User: The target is CRISPR-associated endonuclease Cas1 from Bacteroidota, possibly just one domain of it.

Target sequence: MIKRTLFFGNPAYLSTKNEQIVISYPNKEQETKTVAIEDIGVIVLENQQITITNGLLEKLTNNNVALINCDQYHLPIGLLMPLNGHTEQSERFKNQINASVPLKKKLMATNH

Starting antibody Fv, numbered sequentially along each chain: VH: EVQLVESGGGLVQPGGSLRLSCAASGFTISSYDMSWVRQAPGKGLEWVSVIFDHGLTFYADSVKGRFTISRHNSKNTLYLQMNSLRAEDTAVYYCARRARRKSVWGQGTTVTVSS VL: DIVMTQSPSFLSASVGDRVTITCRASQGDLGNGLAWYQQKPGKAPKLLIYAASKLASGVPSRFSGSGSGTEFTLTISSLQPEDFATYYCQQVENPETWTFGQGTKLEIK

The two are predicted to dock like this:
Amino acid sequence: MIKRTLFFGNPAYLSTKNEQIVISYPNKEQETKTVAIEDIGVIVLENQQITITNGLLEKLTNNNVALINCDQYHLPIGLLMPLNGHTEQSERFKNQINASVPLKKKLMATNH
Amino acid sequence: EVQLVESGGGLVQPGGSLRLSCAASGFTISSYDMSWVRQAPGKGLEWVSVIFDHGLTFYADSVKGRFTISRHNSKNTLYLQMNSLRAEDTAVYYCARRARRKSVWGQGTTVTVSS
Amino acid sequence: DIVMTQSPSFLSASVGDRVTITCRASQGDLGNGLAWYQQKPGKAPKLLIYAASKLASGVPSRFSGSGSGTEFTLTISSLQPEDFATYYCQQVENPETWTFGQGTKLEIK
Repeated sequence: MIKRTLFFGNPAYLSTKNEQIVISYPNKEQETKTVAIEDIGVIVLENQQITITNGLLEKLTNNNVALINCDQYHLPIGLLMPLNGHTEQSERFKNQINASVPLKKKLMATNH
Repeated sequence: EVQLVESGGGLVQPGGSLRLSCAASGFTISSYDMSWVRQAPGKGLEWVSVIFDHGLTFYADSVKGRFTISRHNSKNTLYLQMNSLRAEDTAVYYCARRARRKSVWGQGTTVTVSS
Repeated sequence: DIVMTQSPSFLSASVGDRVTITCRASQGDLGNGLAWYQQKPGKAPKLLIYAASKLASGVPSRFSGSGSGTEFTLTISSLQPEDFATYYCQQVENPETWTFGQGTKLEIK
């Protein structure tokens, strides 16, 4: 079965229970919804007012779900990936995190 | 105010195709779950399809593989593409917005499949 | 698909009567994921009850819903002449299918 894509273009609160993505809303006219994590391959966070629990991030990562966040212009700017993956890219990112404190200070120092 | 207006119904031969439209006003369709429901003459309501705010789509078994629900967010319009039409698809087709305290329905558009 | 079976399919009652319509799911546990609709001839359906028991906006308090899981009930506590209509339940707990019951036609004597 081809895994499906979720698009969150509106404010939402994302969490997990019983291997489901739990979607609740600040809009009281919207009912809480669930989606089975196993059915999902990609999640796109397009809206600036989306919250997500770390528990859900763990479940998504463990199930190889690609999580993409967007900027205020709806352009993709980030991708969540597993650090324990078998890809060269995840290993490079893992190594960068372990060494990243001096780099973060340098990047912050170049801002106005 | 909140309104849904269906169009695109008509008479079509078996095996033909038709696209229904549902123009929404007073709200953003991508913020809600949108559905198609049909009612054959003298019969009950039959759910046809849904597109959720998060983009997943689902279909009744009777139309799966023949019908496609979609939306065009900048036009604020919901669509139902109906292919390989059969006599049993003859019905009034409603679009509906799902919400907790109230549900908004269009007036319906009639599809007749007959040779 | 989950089949929703309404009982009775047809009901005749007098103004002032208490009327009860039931809806049963063929499988699963729907929790509170059930809605009730009223439809008058030539009109689109109107939502009466959501979340099994909560009144929709503008619905008279003589309508009530109860039940959970697999069996649900719509009650009209004192039937009025304008309540002549067909009533449908719809399961909405499984967001992947939104099946309706077959309907209950209510006639006023």

Expert: Every structure and shift in binding here is computed by a model that judges predicted interfaces, and none is measured.

User: With H: and L: marking antibody residues and target residues unprefixed, what happens on changing H:serine 30 to aspartate, H:threonine 57 to lysine, H:arginine 100 to threonine and L:glutamate 96 to proline?

Expert: The backbones of H:Ser30 and H:Thr57 hydrogen-bond to Asn10 and Arg4, H:Arg100 grips Glu29 through Glu31, and L:Glu96 has no stable partner. Predicted affinity decreases. The Asn10 and Arg4 bonds survive, but H:Thr100 only grazes Glu29, and H:Arg98 loses its salt bridge to Glu31. Weaker hold on this acidic loop is a plausible cause.

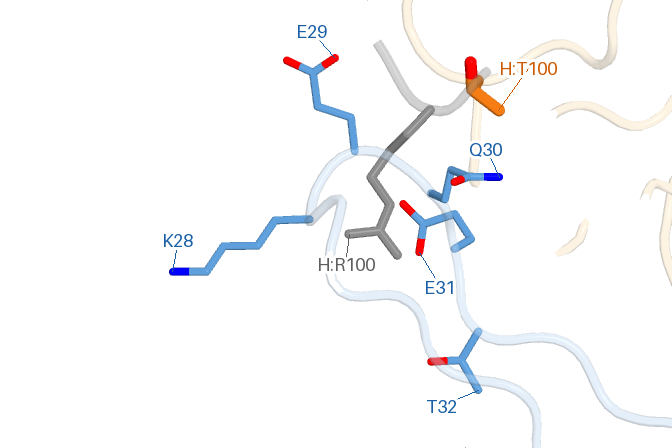
H:arginine 100 to threonine near Glu29 and Glu31, with the old side chain gray, the new one orange and target residues blue. Throughout, dashed lines are the polar contacts of just the one model drawn; the description keeps to bonds found in a majority of the models.

User: What about H:histidine 54 to phenylalanine?

Expert: The histidine rests on Leu6 and Phe8 and pairs backbones with Phe7. This change is predicted to be beneficial and becomes the running best. Phenylalanine keeps those contacts and adds Ile23, Lys33 and Val35, so a larger, nonpolar ring probably fills this hydrophobic patch better.

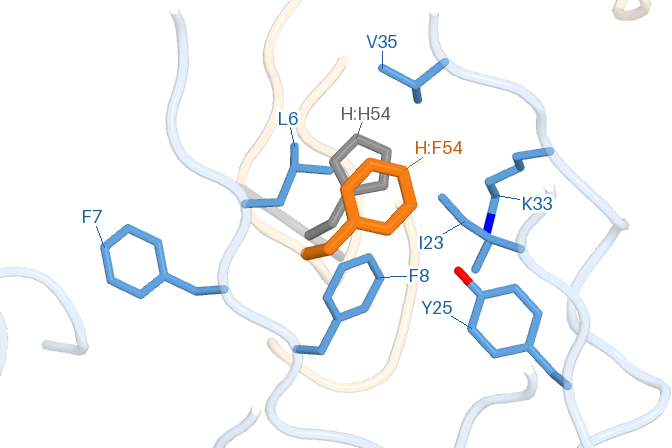
H:histidine 54 to phenylalanine among Leu6, Phe8, Ile23 and Val35.

User: And H:arginine 101 to lysine?

Expert: The arginine lies against Glu29, forming a salt bridge and a backbone hydrogen bond. The mutant is predicted to be neutral and is not kept. Lysine makes no lasting contact, so those interactions may be dispensable.

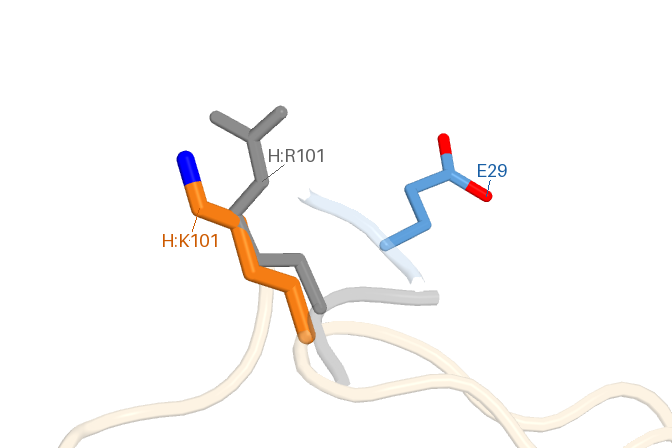
H:arginine 101 to lysine beside Glu29.

User: Suppose we change H:tyrosine 32 to serine, H:phenylalanine 54 to glycine, H:arginine 100 to lysine and H:arginine 101 to lysine?

Expert: H:Tyr32 brushes Asn27, Glu29 and Gln30, H:Phe54 fills the hydrophobic patch, and both arginines hold Glu29. The calculation strongly disfavors this mutant and finds no reliable binding position. Emptying the patch could contribute, but the changes cannot be separated.

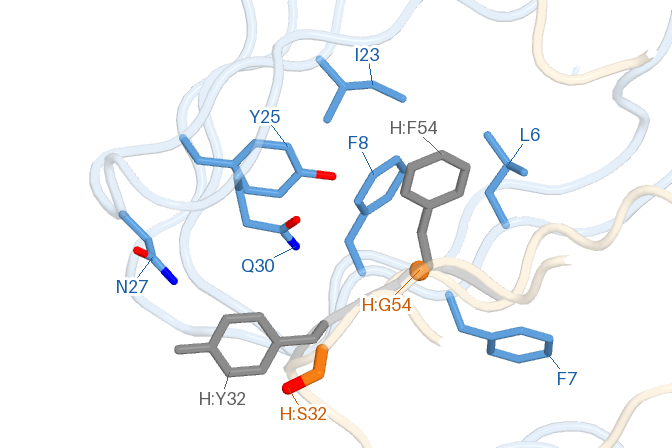
H:phenylalanine 54 to glycine and H:tyrosine 32 to serine, overlaid on the earlier pose near Phe8 and Asn27.

User: How does H:aspartate 53 to leucine fare?

Expert: The aspartate sits against Tyr25, hydrogen-bonds to it and forms a salt bridge with Lys33. Predicted affinity decreases sharply, and the model cannot place the antibody with confidence. Leucine is similar in size but can make neither polar interaction, which suggests the carboxylate is an anchor.

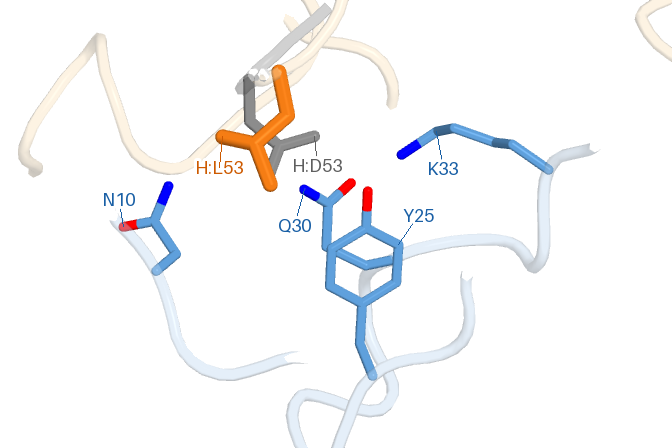
H:aspartate 53 to leucine, overlaid on the earlier pose near Tyr25 and Lys33.

User: What of L:glycine 33 to glutamate with L:proline 95 to isoleucine?

Expert: The glycine has no regular partner, and the proline skims Thr34. The pair is expected to help, and both join the running best. L:Ile95 packs against Val35, while L:Glu33 sits near the similarly charged Glu31. The hydrophobic contact seems the likelier benefit, though neither change is tested alone.

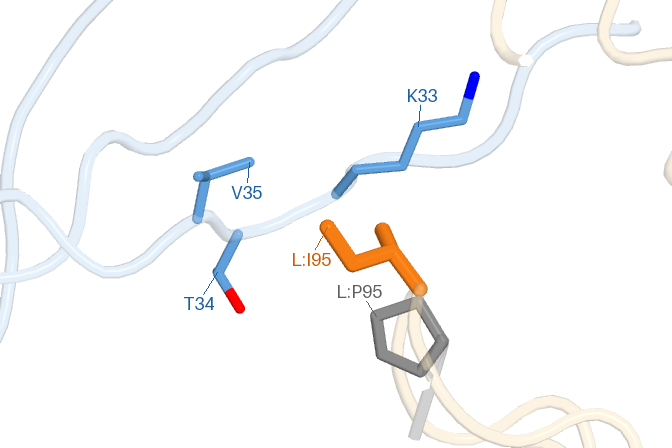
L:proline 95 to isoleucine near Thr34 and Val35.

User: How about H:arginine 100 to serine with L:glutamate 93 to glycine?

Expert: H:Arg100 lies along Glu29 through Glu31, now with a salt bridge to Glu31, while L:Glu93 holds nothing consistently. These changes are expected to hurt. Serine scarcely reaches Glu29, glycine adds no contact, and H:Arg98 again loses its bridge. As with threonine, a short, uncharged residue seems poorly suited to the acidic loop.

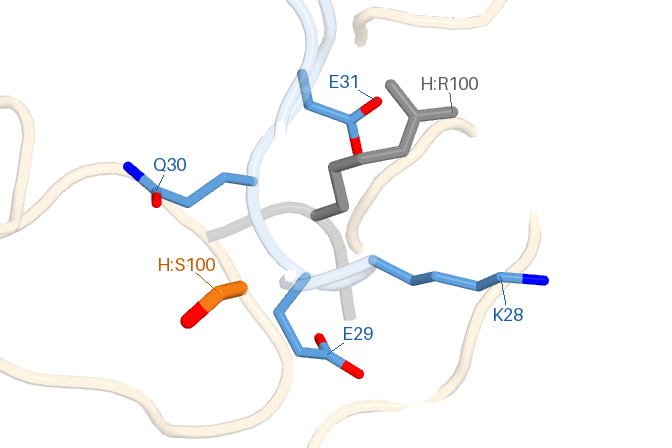
H:arginine 100 to serine beside Glu29, Gln30 and Glu31.

User: And H:leucine 56 to phenylalanine?

Expert: Leucine nestles against Arg4, Leu6 and Val35. The change is predicted to be deleterious. Phenylalanine retains those neighbors and adds Thr5, so the contacts do not explain the loss; a rigid ring may simply fit less well.

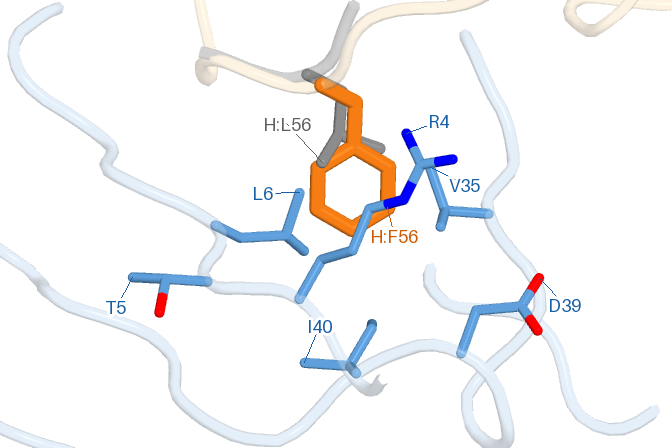
H:leucine 56 to phenylalanine near Arg4, Thr5, Leu6 and Val35.

User: What follows from H:tyrosine 32 to phenylalanine with H:aspartate 53 to glycine?

Expert: The tyrosine lightly touches Asn27, Glu29 and Gln30, and the aspartate engages Tyr25 and Lys33. Predicted affinity decreases steeply, with no dependable arrangement of the complex. Losing the carboxylate could suffice, given the leucine mutant, but the missing hydroxyl may matter too.

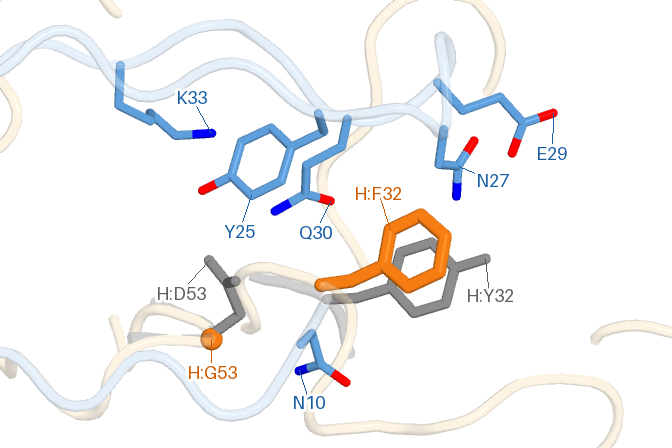
H:aspartate 53 to glycine and H:tyrosine 32 to phenylalanine, overlaid on the earlier pose near Tyr25, Gln30 and Lys33.

User: What about H:arginine 98 to glycine with L:valine 92 to tyrosine?

Expert: The arginine forms a salt bridge with Glu31, and the valine has no settled contact. The calculation disfavors the pair. L:Tyr92 leans on Glu31, but the bridge disappears, as does the H:Arg101 backbone bond to Glu29. The lost charge pairing may be the cost.

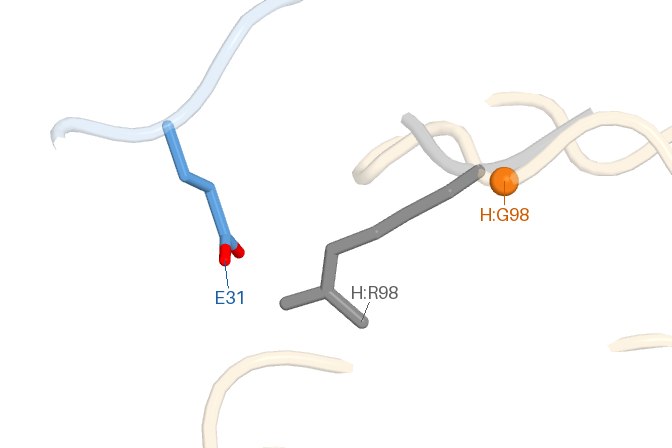
H:arginine 98 to glycine beside Glu31.

User: And H:serine 31 to threonine with H:phenylalanine 54 to tyrosine?

Expert: H:Ser31 hydrogen-bonds to Asn10 and, through its backbone, Gln30; H:Phe54 occupies the hydrophobic patch. This mutant is expected to hurt binding. Threonine trades the Asn10 bond for packing, and tyrosine loses Val35, perhaps because its hydroxyl suits the greasy surface poorly. Either could be responsible.

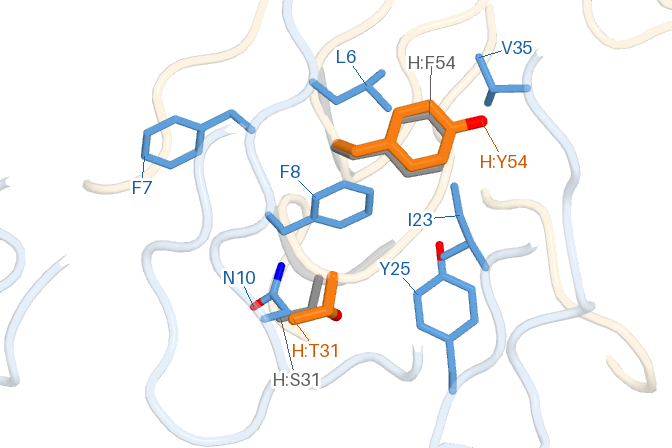
H:phenylalanine 54 to tyrosine and H:serine 31 to threonine near Phe8, Asn10 and Val35.

User: How does H:phenylalanine 58 to tyrosine do?

Expert: The ring only grazes Arg4. Predicted affinity is essentially unchanged, so the running best stands. Tyrosine touches just as lightly, and its hydroxyl apparently finds no target partner.

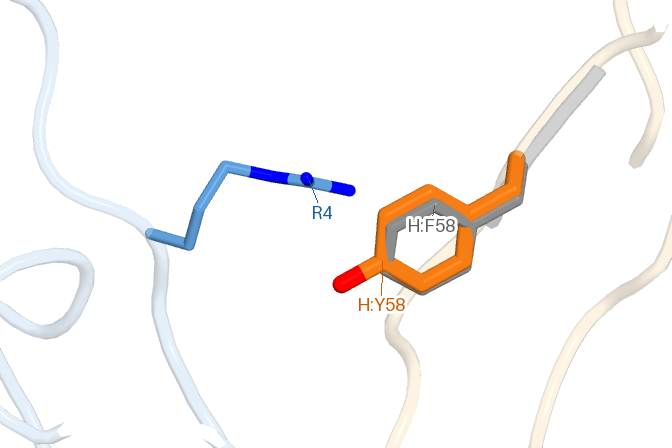
H:phenylalanine 58 to tyrosine near Arg4.

User: What about L:valine 92 to tyrosine by itself?

Expert: The valine does not steadily touch the target. The change is predicted to be neutral and is set aside. Tyrosine reaches Glu31, and L:Glu33 no longer sits close to that residue, without evident gain. This points to removing H:Arg98 as the problem in the earlier pair.

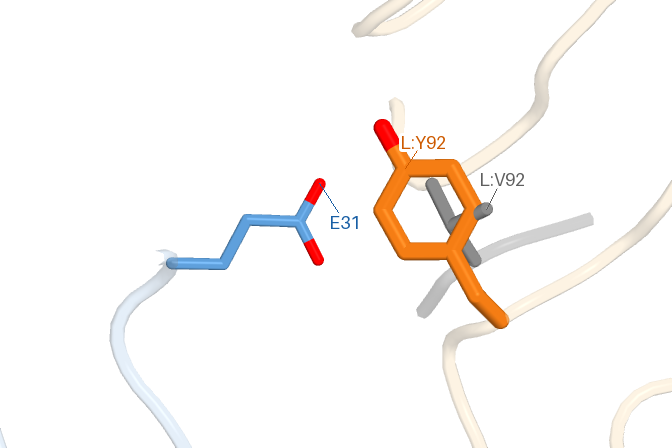
L:valine 92 to tyrosine beside Glu31.

User: And H:phenylalanine 52 to tyrosine?

Expert: The phenylalanine lies against Lys33. The calculation shows no real preference, leaving the running best as it is. Tyrosine packs the same way, so either ring seems adequate.

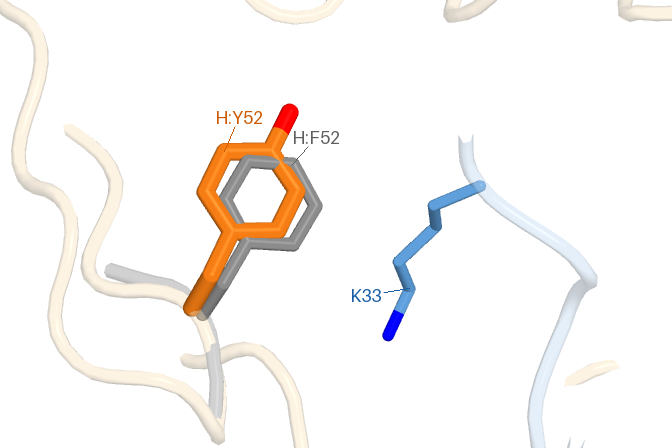
H:phenylalanine 52 to tyrosine beside Lys33.

User: Suppose we change H:aspartate 53 to arginine, H:leucine 56 to threonine, L:glutamate 33 to leucine and L:isoleucine 95 to glycine?

Expert: H:Asp53 holds Tyr25 and Lys33, H:Leu56 covers Arg4, Leu6 and Val35, L:Glu33 neighbors Glu31, and L:Ile95 meets Val35. The set is predicted to be highly deleterious, and no trustworthy pose emerges. Arginine would face Lys33 with the same charge and hydrophobic packing would shrink, though their shares are unknown.

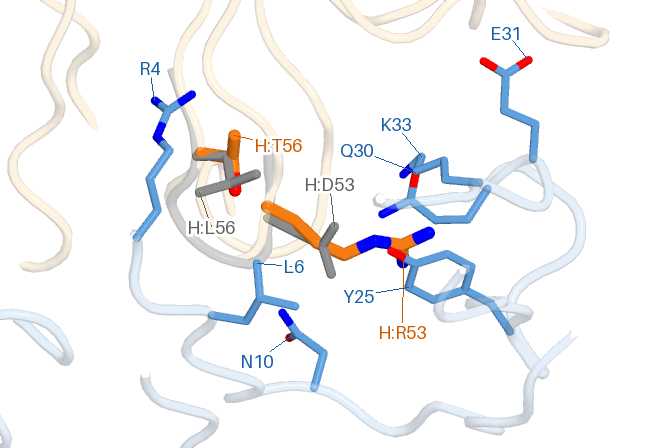
H:aspartate 53 to arginine and H:leucine 56 to threonine, overlaid on the earlier pose near Leu6, Tyr25 and Lys33.

User: What about combining H:phenylalanine 52 to tyrosine, H:phenylalanine 58 to tyrosine, L:valine 92 to tyrosine and L:threonine 97 to serine?

Expert: H:Phe52 rests on Lys33, H:Phe58 skims Arg4, and neither light-chain residue has a stable partner. Predicted affinity increases, and all four enter the running best. The heavy-chain rings keep their contacts, L:Tyr92 now hydrogen-bonds to Glu31, and H:Arg100 regains a backbone bond to Glu29. Each tyrosine is neutral alone, and L:Ser97 stays off the target, so the gain may reflect small combined effects or subtle loop repositioning.

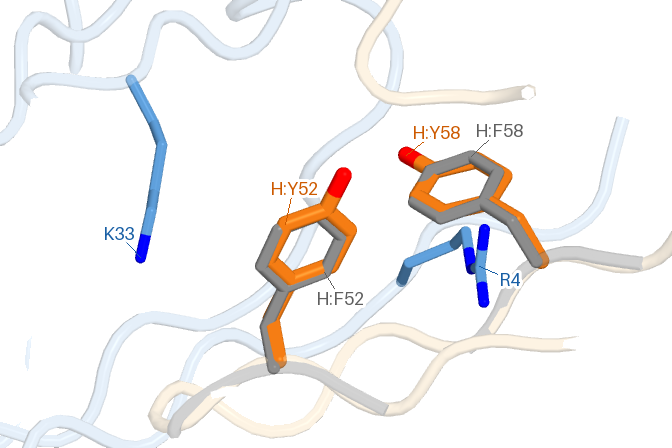
H:phenylalanine 52 to tyrosine and H:phenylalanine 58 to tyrosine near Lys33 and Arg4.

User: And H:tyrosine 32 to phenylalanine with H:phenylalanine 54 to leucine?

Expert: H:Tyr32 brushes Asn27, Glu29 and Gln30, while H:Phe54 spans the patch around Leu6 and Phe8. The pair is expected to hurt badly, leaving the binding position uncertain. Leucine may underfill the patch, but every mutant replacing H:Tyr32 also loses its predicted pose, and that position is never changed alone.

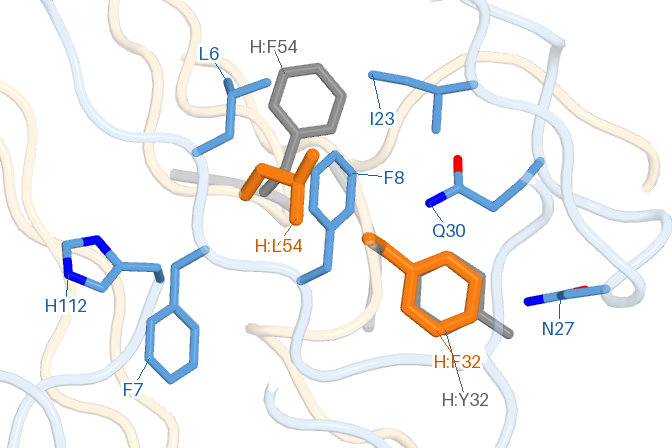
H:phenylalanine 54 to leucine and H:tyrosine 32 to phenylalanine, overlaid on the earlier pose near Phe8, Ile23 and Gln30.

User: Which design comes out best overall?

Expert: The one carrying H:Tyr52, H:Phe54, H:Tyr58, L:Glu33, L:Tyr92, L:Ile95 and L:Ser97. Its interface is confidently modelled, and its predicted affinity is far above that of the starting antibody.

Final sequence: VH: EVQLVESGGGLVQPGGSLRLSCAASGFTISSYDMSWVRQAPGKGLEWVSVIYDFGLTYYADSVKGRFTISRHNSKNTLYLQMNSLRAEDTAVYYCARRARRKSVWGQGTTVTVSS VL: DIVMTQSPSFLSASVGDRVTITCRASQGDLGNELAWYQQKPGKAPKLLIYAASKLASGVPSRFSGSGSGTEFTLTISSLQPEDFATYYCQQYENIESWTFGQGTKLEIK

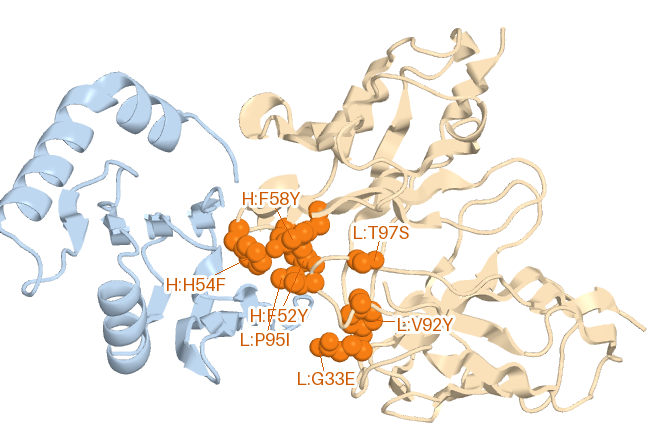
The whole final complex, with the target pale blue, the antibody pale orange and side chains that differ from the start as orange spheres.

User: What does this target want from a binder?

Expert: The predictions favor a hydrophobic center flanked by complementary charges. H:Phe54 covers Leu6, Phe8, Ile23 and Val35, supported by H:Leu56 and probably L:Ile95. H:Asp53 supplies a carboxylate for Tyr25 and Lys33, beside H:Asp33 and an aromatic ring at H:52. The acidic Glu29 to Glu31 loop appears to prefer arginines at H:98 and H:100, while H:101 tolerates lysine. Tyrosine at L:92 can bond to Glu31 but is favored only in combination.

The calculations argue against removing the H:53 carboxylate, putting phenylalanine at H:56 or trimming the H:98 and H:100 arginines. They also suggest keeping H:Ser31, H:Tyr32 and H:Phe54, although that evidence comes largely from mutants with several changes.